The target is a response regulator receiver protein from Geovibrionaceae.

Target sequence: MAYRILLAEDNEMEQSALKDIFTSEGYQVDSVSNGLFALDKVKDNEYHLIVTDLVMPVSDGIQFLYSLSSLDREIPVIVLTGYDNIENMLSAYQMGAIDVLYKPYDVDKLLDLCRKILENRI

Starting minibinder: SPFLNMFEFFLTPQDRKEHLIYFLRKNKSALEKYLDENPKYREKFKDLIKMLEEYEREVKAISGDDEEEIVRYMYKVRDVLLMIFNKLRSL

Predicted complex (target, then binder):
């Protein structure tokens, strides 16, 4: 059974690149461009991991994390961000993000983290 | 606490230890970058940076199968990150 990842990223080039990377590793990937669509996906589907940007139009990633925390689901979250404000990083941790990676991030590090979270849950 | 809940997704104490070391280094680097951009505040955070450095050394010395000590440092890391966050908001 393949693991399912929800990818929330508004930049189309970055979204497509990450989707290709995760798919080549054997993950099933759904992608959305904002926090409202991400929240809708979580309500209707089961995901094993969420990878989300903090800065997105309509509903930013901090508000998405806050909304997600009110659901009765424990889904691990990795945050990717191009904005290296330490206060936003610490806020994401306080809302339950497993990690916050600044862009440009090390793809091998991201994949290693995903593997540790997903495969060790078996 | 959300910090502590996220470590439940790492099944082995060794993975939790490695992630703690990573967190300490990453948060130190982010704080140093902030202080490089805001040097007037560097003295205010000097002791907190020292705590991050000390905790990194101490966590590295923990046996990777010492679950109790690793959990103790998960609480310590949470506390120092909260201290940093609160001090940043009080500026």
């Amino acid at each position: 059974m393949a693991y399912r990842i929800l990818l929330a990223e508004d930049n189309e080039m970055e979204q497509s690149a990450l989707k290709d990377i995760f798919t080549s590793e054997g993950y099933q990937v759904d992608s959305v461009s904002n926090g409202l669509f991400a929240l809708d996906k979580v309500k209707d589907n089961e995901y094993h991991l969420i990878v989300t940007d903090l800065v997105m139009p309509v509903s930013d990633g901090i508000q998405f994390l806050y909304s997600l925390s009110s659901l009765d689901r424990e889904i691990p979250v990795i945050v990717l961000t191009g904005y290296d404000n330490i206060e936003n990083m610490l806020s994401a941790y306080q809302m339950g993000a497993i990690d916050v990676l600044y862009k440009p991030y090390d793809v091998d590090k991201l994949l290693d983290l995903c593997r540790k979270i997903l495969e060790n849950r078996i | 606490s959300p910090f502590l809940n996220m470590f439940e997704f790492f099944l082995t104490p060794q993975d939790r230890k490695e992630h703690l070391i990573y967190f300490l280094r990453k948060n130190k680097s982010a704080l140093e970058k902030y202080l490089d951009e805001n040097p007037k505040y560097r003295e205010k955070f000097k002791d907190l940076i020292k705590m991050l450095e000390e905790y990194e050394r101490e966590v590295k010395a923990i046996s990777g199968d010492d679950e109790e000590e690793i959990v103790r440092y998960m609480y310590k890391v949470r506390d120092v990150l909260l201290m940093i966050f609160n001090k940043l908001r009080s500026l």

Every structure and every change in binding described here is a model's prediction, not a measurement.

## Mutant 1: F85L

Q: Binder F85, on helix 4, rests against the target's L90 and Q94. Which label fits F85L: beneficial, detrimental or neutral?

A: Beneficial, by a large predicted margin, and this mutant becomes the incumbent. Leucine keeps target L90 and trades Q94 for E87, while contacts along binder helix 1 rearrange. A branched aliphatic side chain probably fits this target helix better than a broad ring.

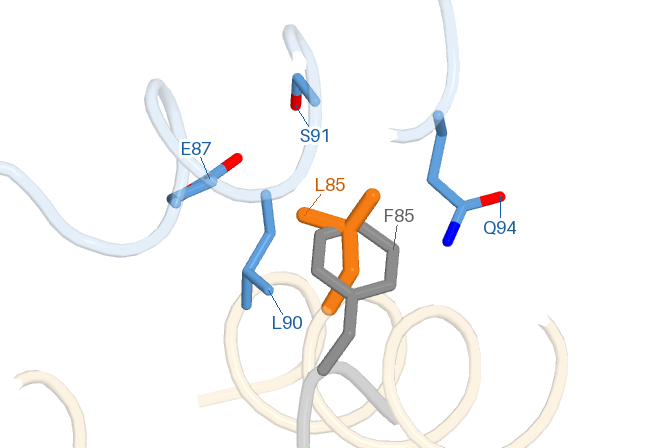
F85L beside target E87, L90, S91 and Q94, with the old side chain gray, the new one orange and target residues blue. Only one of the repeated predictions is pictured each time, with dashes for its possible hydrogen bonds; the text follows the consensus of the predictions, so the two can differ.

## Mutant 2: K26Y

Q: Binder K26, on helix 2, forms a salt bridge with target D99 and hydrogen bonds with Y93 and the V100 backbone. Will the target be bound less tightly after K26Y?

A: Yes, far less tightly in the prediction, so the incumbent stays. Tyrosine lies against target Y102, all three polar links vanish and the binder shifts position. The ring apparently cannot replace a charged amine that serves several partners at once.

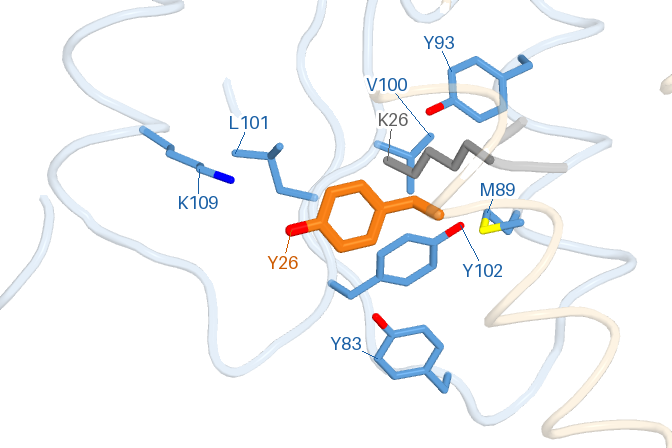
K26Y among target residues including Y93, V100 and Y102.

## Mutant 3: E8K

Q: Binder E8, on helix 1, has no lasting contact with the target. Does E8K disrupt the association?

A: No, predicted association is about the same, and E8 stays. Lysine finds no regular partner either, though binder T12 loses touch with target N120. Charge seems to matter little at this position.

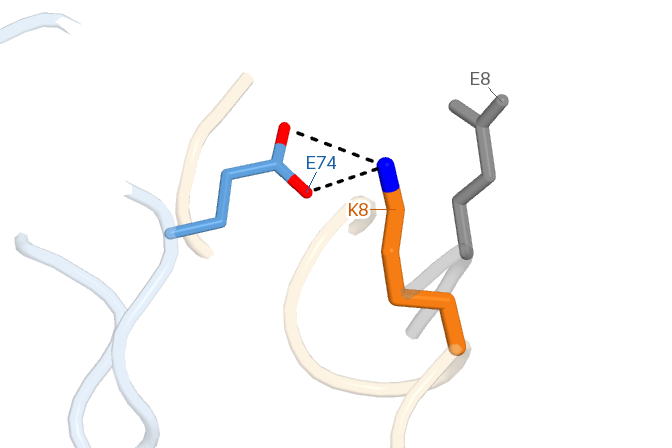
E8K shown with target E74.

## Mutant 4: R78L

Q: Binder R78, on helix 4, makes a backbone hydrogen bond to target Q94. Briefly, what does R78L do to binding?

A: It greatly impairs predicted binding and is dropped. Leucine holds no stable target contact, and helix 1 contacts rearrange. Since leucine has the same backbone atoms, the effect may be indirect, with arginine helping to position this stretch of helix.

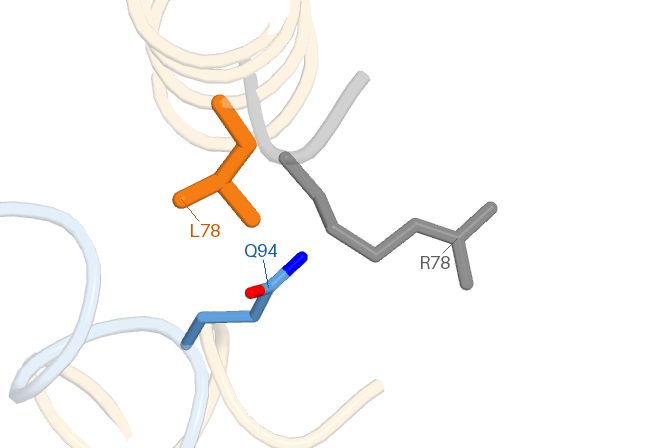
R78L shown with target Q94.

## Mutant 5: Y34H

Q: Binder Y34, on helix 2, leans on target I86. Would Y34H make the binder better?

A: Probably not; modelled binding looks unchanged, and tyrosine stays. Histidine still meets target I86, so a smaller, more polar ring seems able to cover this hydrophobic side chain.

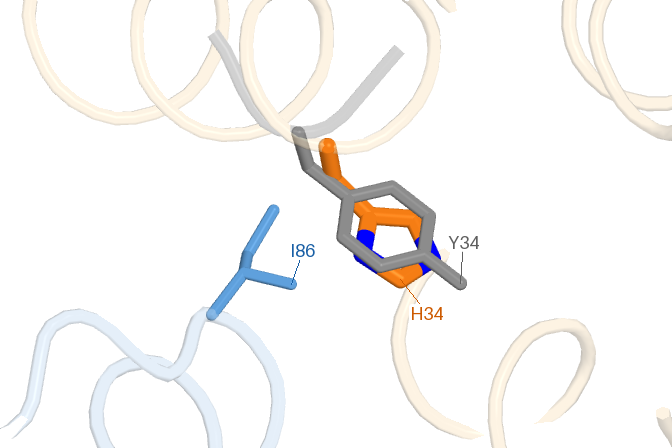
Y34H beside target I86.

## Mutant 6: L85R

Q: The incumbent's L85 sits against target E87 and L90. Can you explain what L85R does to binding?

A: It severely weakens predicted binding, so leucine remains. Arginine touches target L90 and Q94 but forms no salt bridge with E87, and binder F10 leaves the target loop from E74 to P76. The likely cost is an unpaired charge beside a hydrophobic surface.

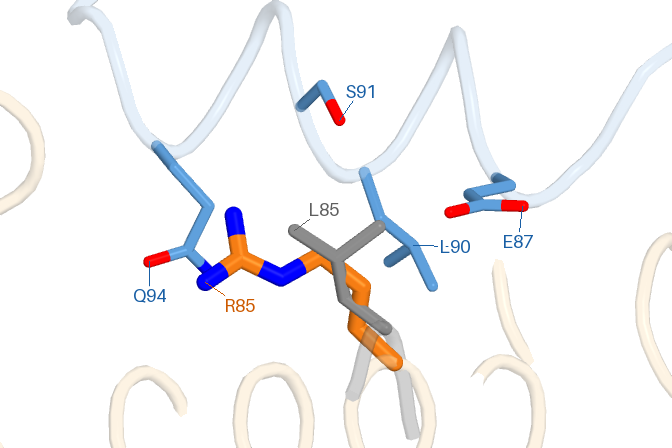
L85R with target E87, L90, S91 and Q94.

## Mutant 7: M6T

Q: Binder M6, on helix 1, lies over the target's loop residues G96 and I98. Is M6T beneficial, detrimental or neutral?

A: Detrimental, according to the prediction, and it is not kept. Threonine retains target I98 and makes a hydrogen bond to the G96 backbone. That bond apparently does not repay the loss of methionine's longer nonpolar reach.

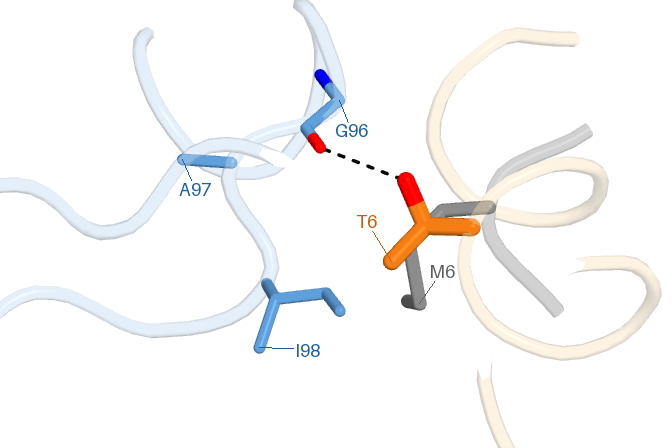
M6T beside target G96, A97 and I98.

## Mutant 8: K26Q

Q: Binder K26 links target Y93, D99 and the V100 backbone. Will the target be held less tightly after K26Q?

A: Yes, the computed loss is large, and lysine stays. Glutamine preserves both hydrogen bonds but lacks the salt bridge to target D99. This points to the positive charge as the key feature, although helix 1 also rearranges, bringing binder E8 near the similarly charged target E74.

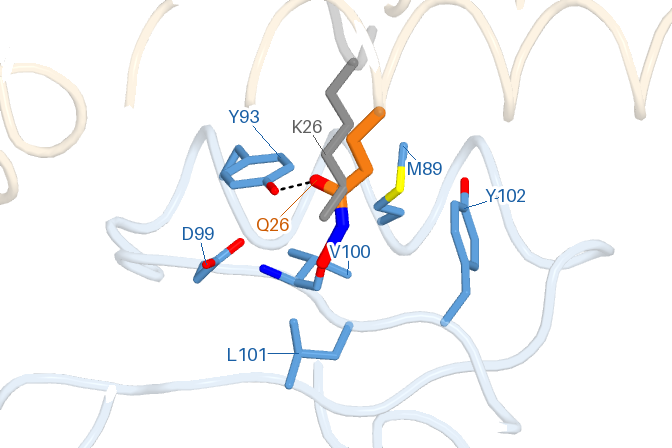
K26Q among target residues including Y93, D99 and V100.

## Mutant 9: L85S

Q: Binder L85 covers target E87 and L90. Does L85S disrupt the association?

A: Yes, predicted association is badly disrupted, and the incumbent stands. Serine reaches only target L90. The salt bridge from binder R89 to target E87 also goes, as do hydrogen bonds from binder K26 and R78 to target Y93 and Q94. Serine is probably too small and polar to seat helix 4 well.

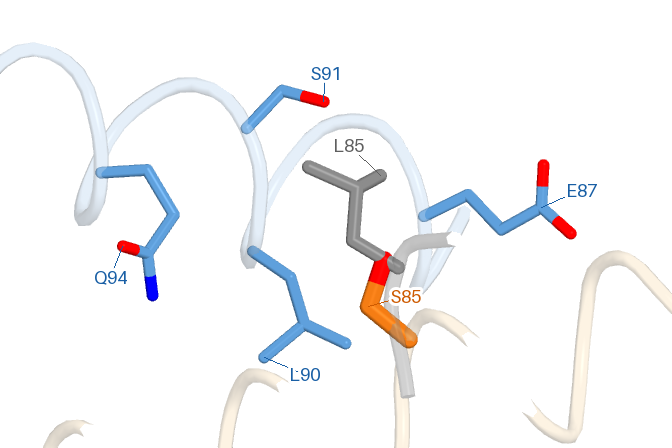
L85S with target E87, L90, S91 and Q94.

## Mutant 10: M6L

Q: Binder M6 spans target G96 and I98. In brief, how does M6L affect binding?

A: It impairs modelled binding, so methionine remains. Leucine keeps target I98 but misses G96, and binder F10 loses the target's E74 to P76 loop. Taken with threonine, this suggests that the site favors a long, unbranched side chain, and that hydrophobicity alone is insufficient.

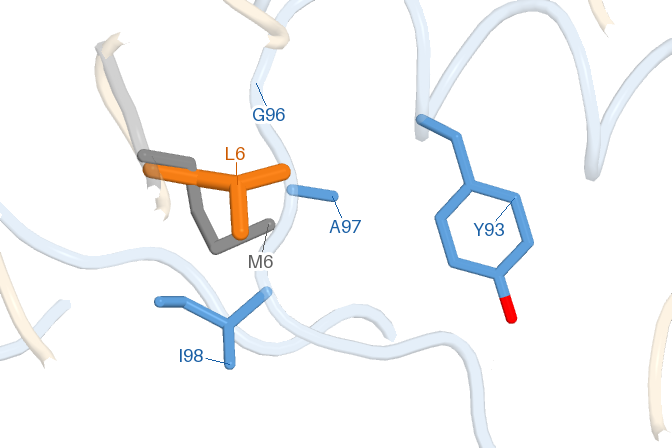
M6L with target Y93, G96, A97 and I98.

## Mutant 11: Y34F

Q: Binder Y34 has target I86 as its partner. Would Y34F improve the binder?

A: Probably not; predicted binding looks worse, and the change is set aside. Phenylalanine fails to stay in contact with target I86. That loss may account for the result, though the contacts do not show why removing a hydroxyl should cause it.

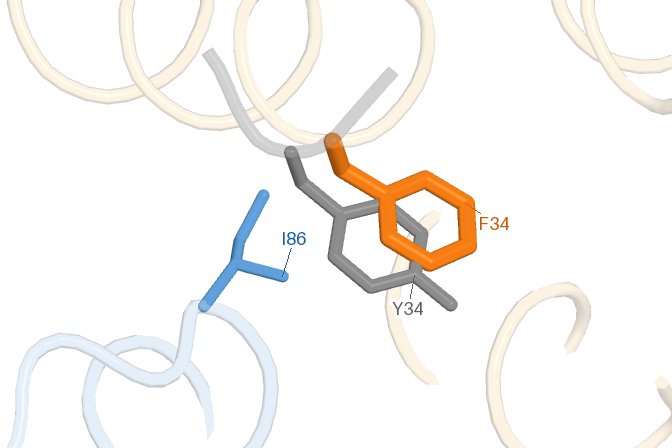
Y34F shown with target I86.

## Mutant 12: N27F

Q: Binder N27, on helix 2, touches target Y93. What does N27F do to binding, and why?

A: It enhances predicted binding, making F85L+N27F the incumbent. Phenylalanine reaches target L90 as well as Y93, and a large nonpolar ring plausibly suits that patch better than a small amide. On helix 1, binder F3 gains a backbone hydrogen bond with target Q94, while binder F10 lets go of the target's E74 to P76 loop.

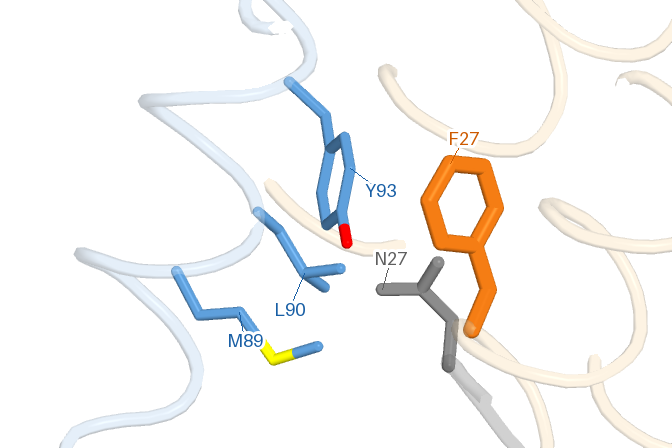
N27F beside target M89, L90 and Y93.

## Mutant 13: F23L

Q: Binder F23, one helical turn from F27, also lies against target Y93. Would you call F23L beneficial, detrimental or neutral?

A: Beneficial in the prediction, and F85L+N27F+F23L becomes the incumbent. Leucine keeps target Y93, and binder F10 regains the target's E74 to P76 loop as binder F9 gives up part of it. A smaller side chain may ease crowding around target Y93 and let the helices settle.

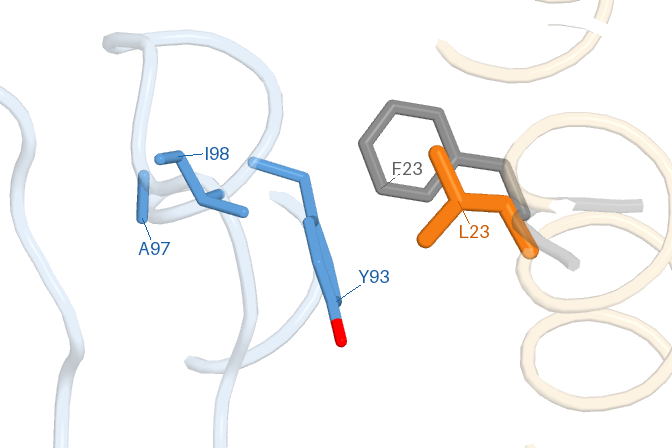
F23L with target Y93, A97 and I98.

## Mutant 14: L82N

Q: Binder L82, on helix 4, rests on target Q94. Will L82N loosen the hold on the target?

A: No, binding is expected to be about equally tight, and leucine stays. Asparagine forms a hydrogen bond with target Q94, as does binder R89. Polar bonding to this glutamine seems a fair exchange for nonpolar contact.

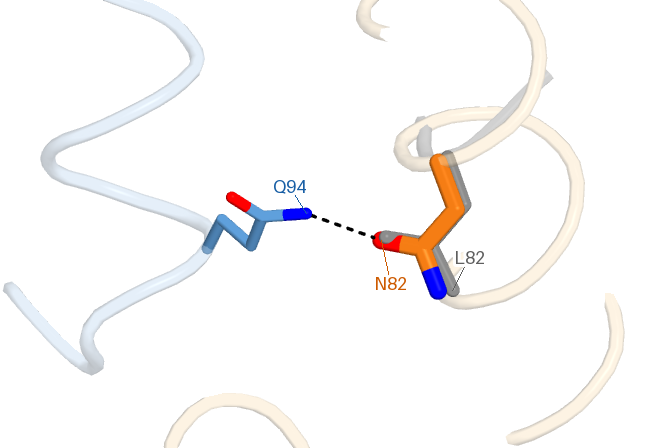
L82N beside target Q94.

## Mutant 15: Y34F

Q: The incumbent now carries L23 and F27, and its Y34 still meets target I86. Does Y34F disrupt association in this setting?

A: No, computed association is essentially unaffected, and the incumbent is retained. This time phenylalanine stays on target I86. The contrast with mutant 11 suggests that keeping this contact matters more than the hydroxyl, and that a change's effect depends on the rest of the binder.

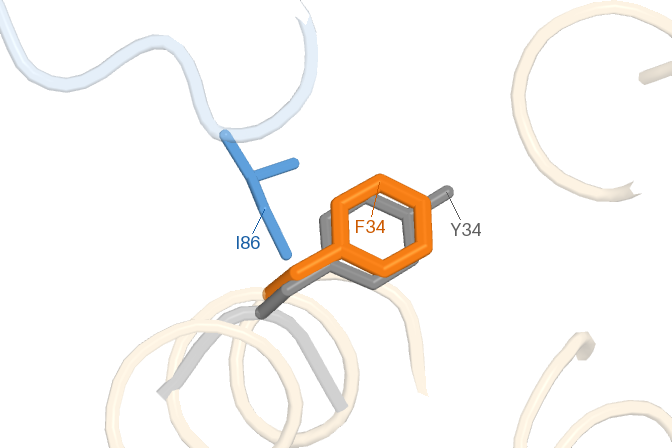
Y34F with target I86.

## Mutant 16: Y34R

Q: Binder Y34 offers an aromatic side chain to target I86. What does Y34R mean for binding?

A: No real predicted effect, so tyrosine remains. Arginine also lies against target I86, presumably through its hydrocarbon stem. A ring appears unnecessary as long as the contact survives.

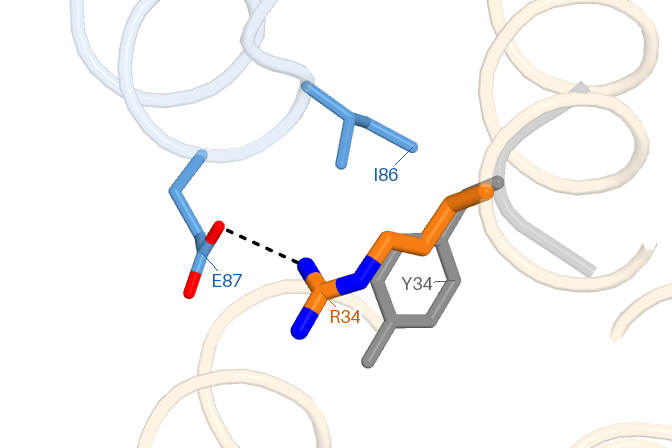
Y34R beside target I86 and E87.

## Mutant 17: L23M

Q: Binder L23 nestles against target Y93. Would L23M give a better binder?

A: Probably not; predicted binding looks much the same, and leucine is kept. Methionine maintains the contact with target Y93. Either aliphatic side chain seems to fit a space that suited the bulkier phenylalanine less well.

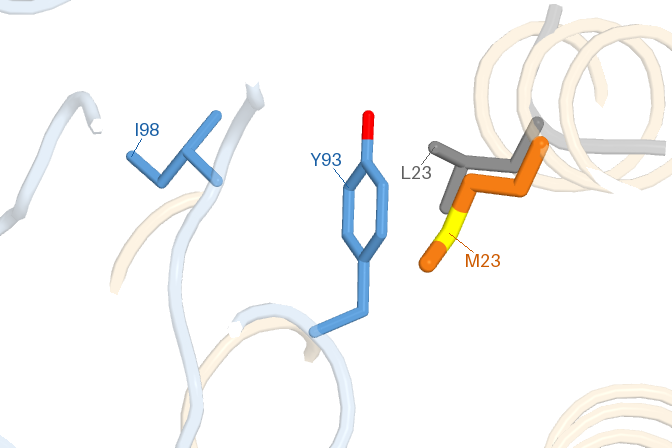
L23M with target Y93 and I98.

## Mutant 18: F27W

Q: Binder F27 bridges target L90 and Y93. How would you explain the effect of F27W on binding?

A: It leaves modelled binding about unchanged, so phenylalanine stays. Tryptophan covers the same pair, and new contacts from binder L88 and R89 to target E87 bring no clear benefit. Phenylalanine may already supply the nonpolar cover this patch can use.

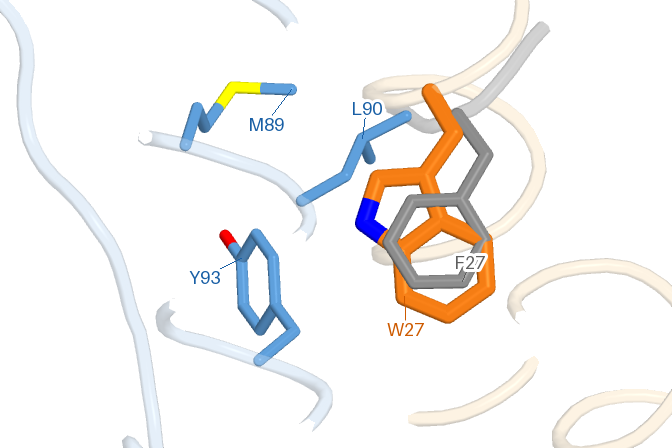
F27W beside target M89, L90 and Y93.

## Mutant 19: F9R

Q: Binder F9, on helix 1, lies alongside target E74. Which label suits F9R: beneficial, detrimental or neutral?

A: Neutral in the prediction, and it is not carried forward. Arginine keeps the contact and adds a salt bridge with target E74. The pairing may only offset the cost of drawing both charges away from water.

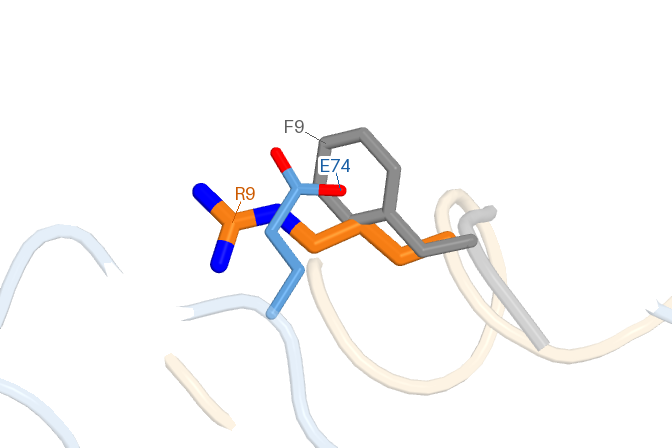
F9R beside target E74.

## The resulting design

The best design is mutant 13, F85L+N27F+F23L. Its interface is modelled with confidence, and it is predicted to bind far better than the start.

Final sequence: SPFLNMFEFFLTPQDRKEHLIYLLRKFKSALEKYLDENPKYREKFKDLIKMLEEYEREVKAISGDDEEEIVRYMYKVRDVLLMILNKLRSL

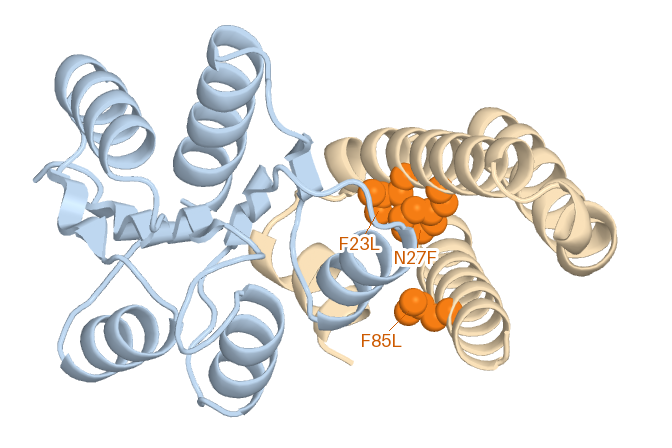
The whole final complex, with the target pale blue, the binder pale orange and the side chains changed by F85L+N27F+F23L as orange spheres.

## What this target wants

The predictions favor well-fitted nonpolar side chains around target L90 and Y93. At binder position 85, leucine does far better than phenylalanine, arginine or serine. Position 27 prefers phenylalanine or tryptophan to asparagine, while position 23 does better with leucine or methionine than with phenylalanine.

They also favor keeping binder K26, whose charge pairs with target D99; binder M6, which reaches across target G96 and I98; and binder R78, whose backbone bonds to target Q94. The changes to avoid are neutral replacements at 26, shorter branched side chains at 6 and leucine at 78.

Binder position 34 accepts varied side chains provided they stay on target I86. Positions 8, 9 and 82 tolerate the changes tried, but an added salt bridge at 9 or hydrogen bond at 82 brings no clear gain in predicted binding.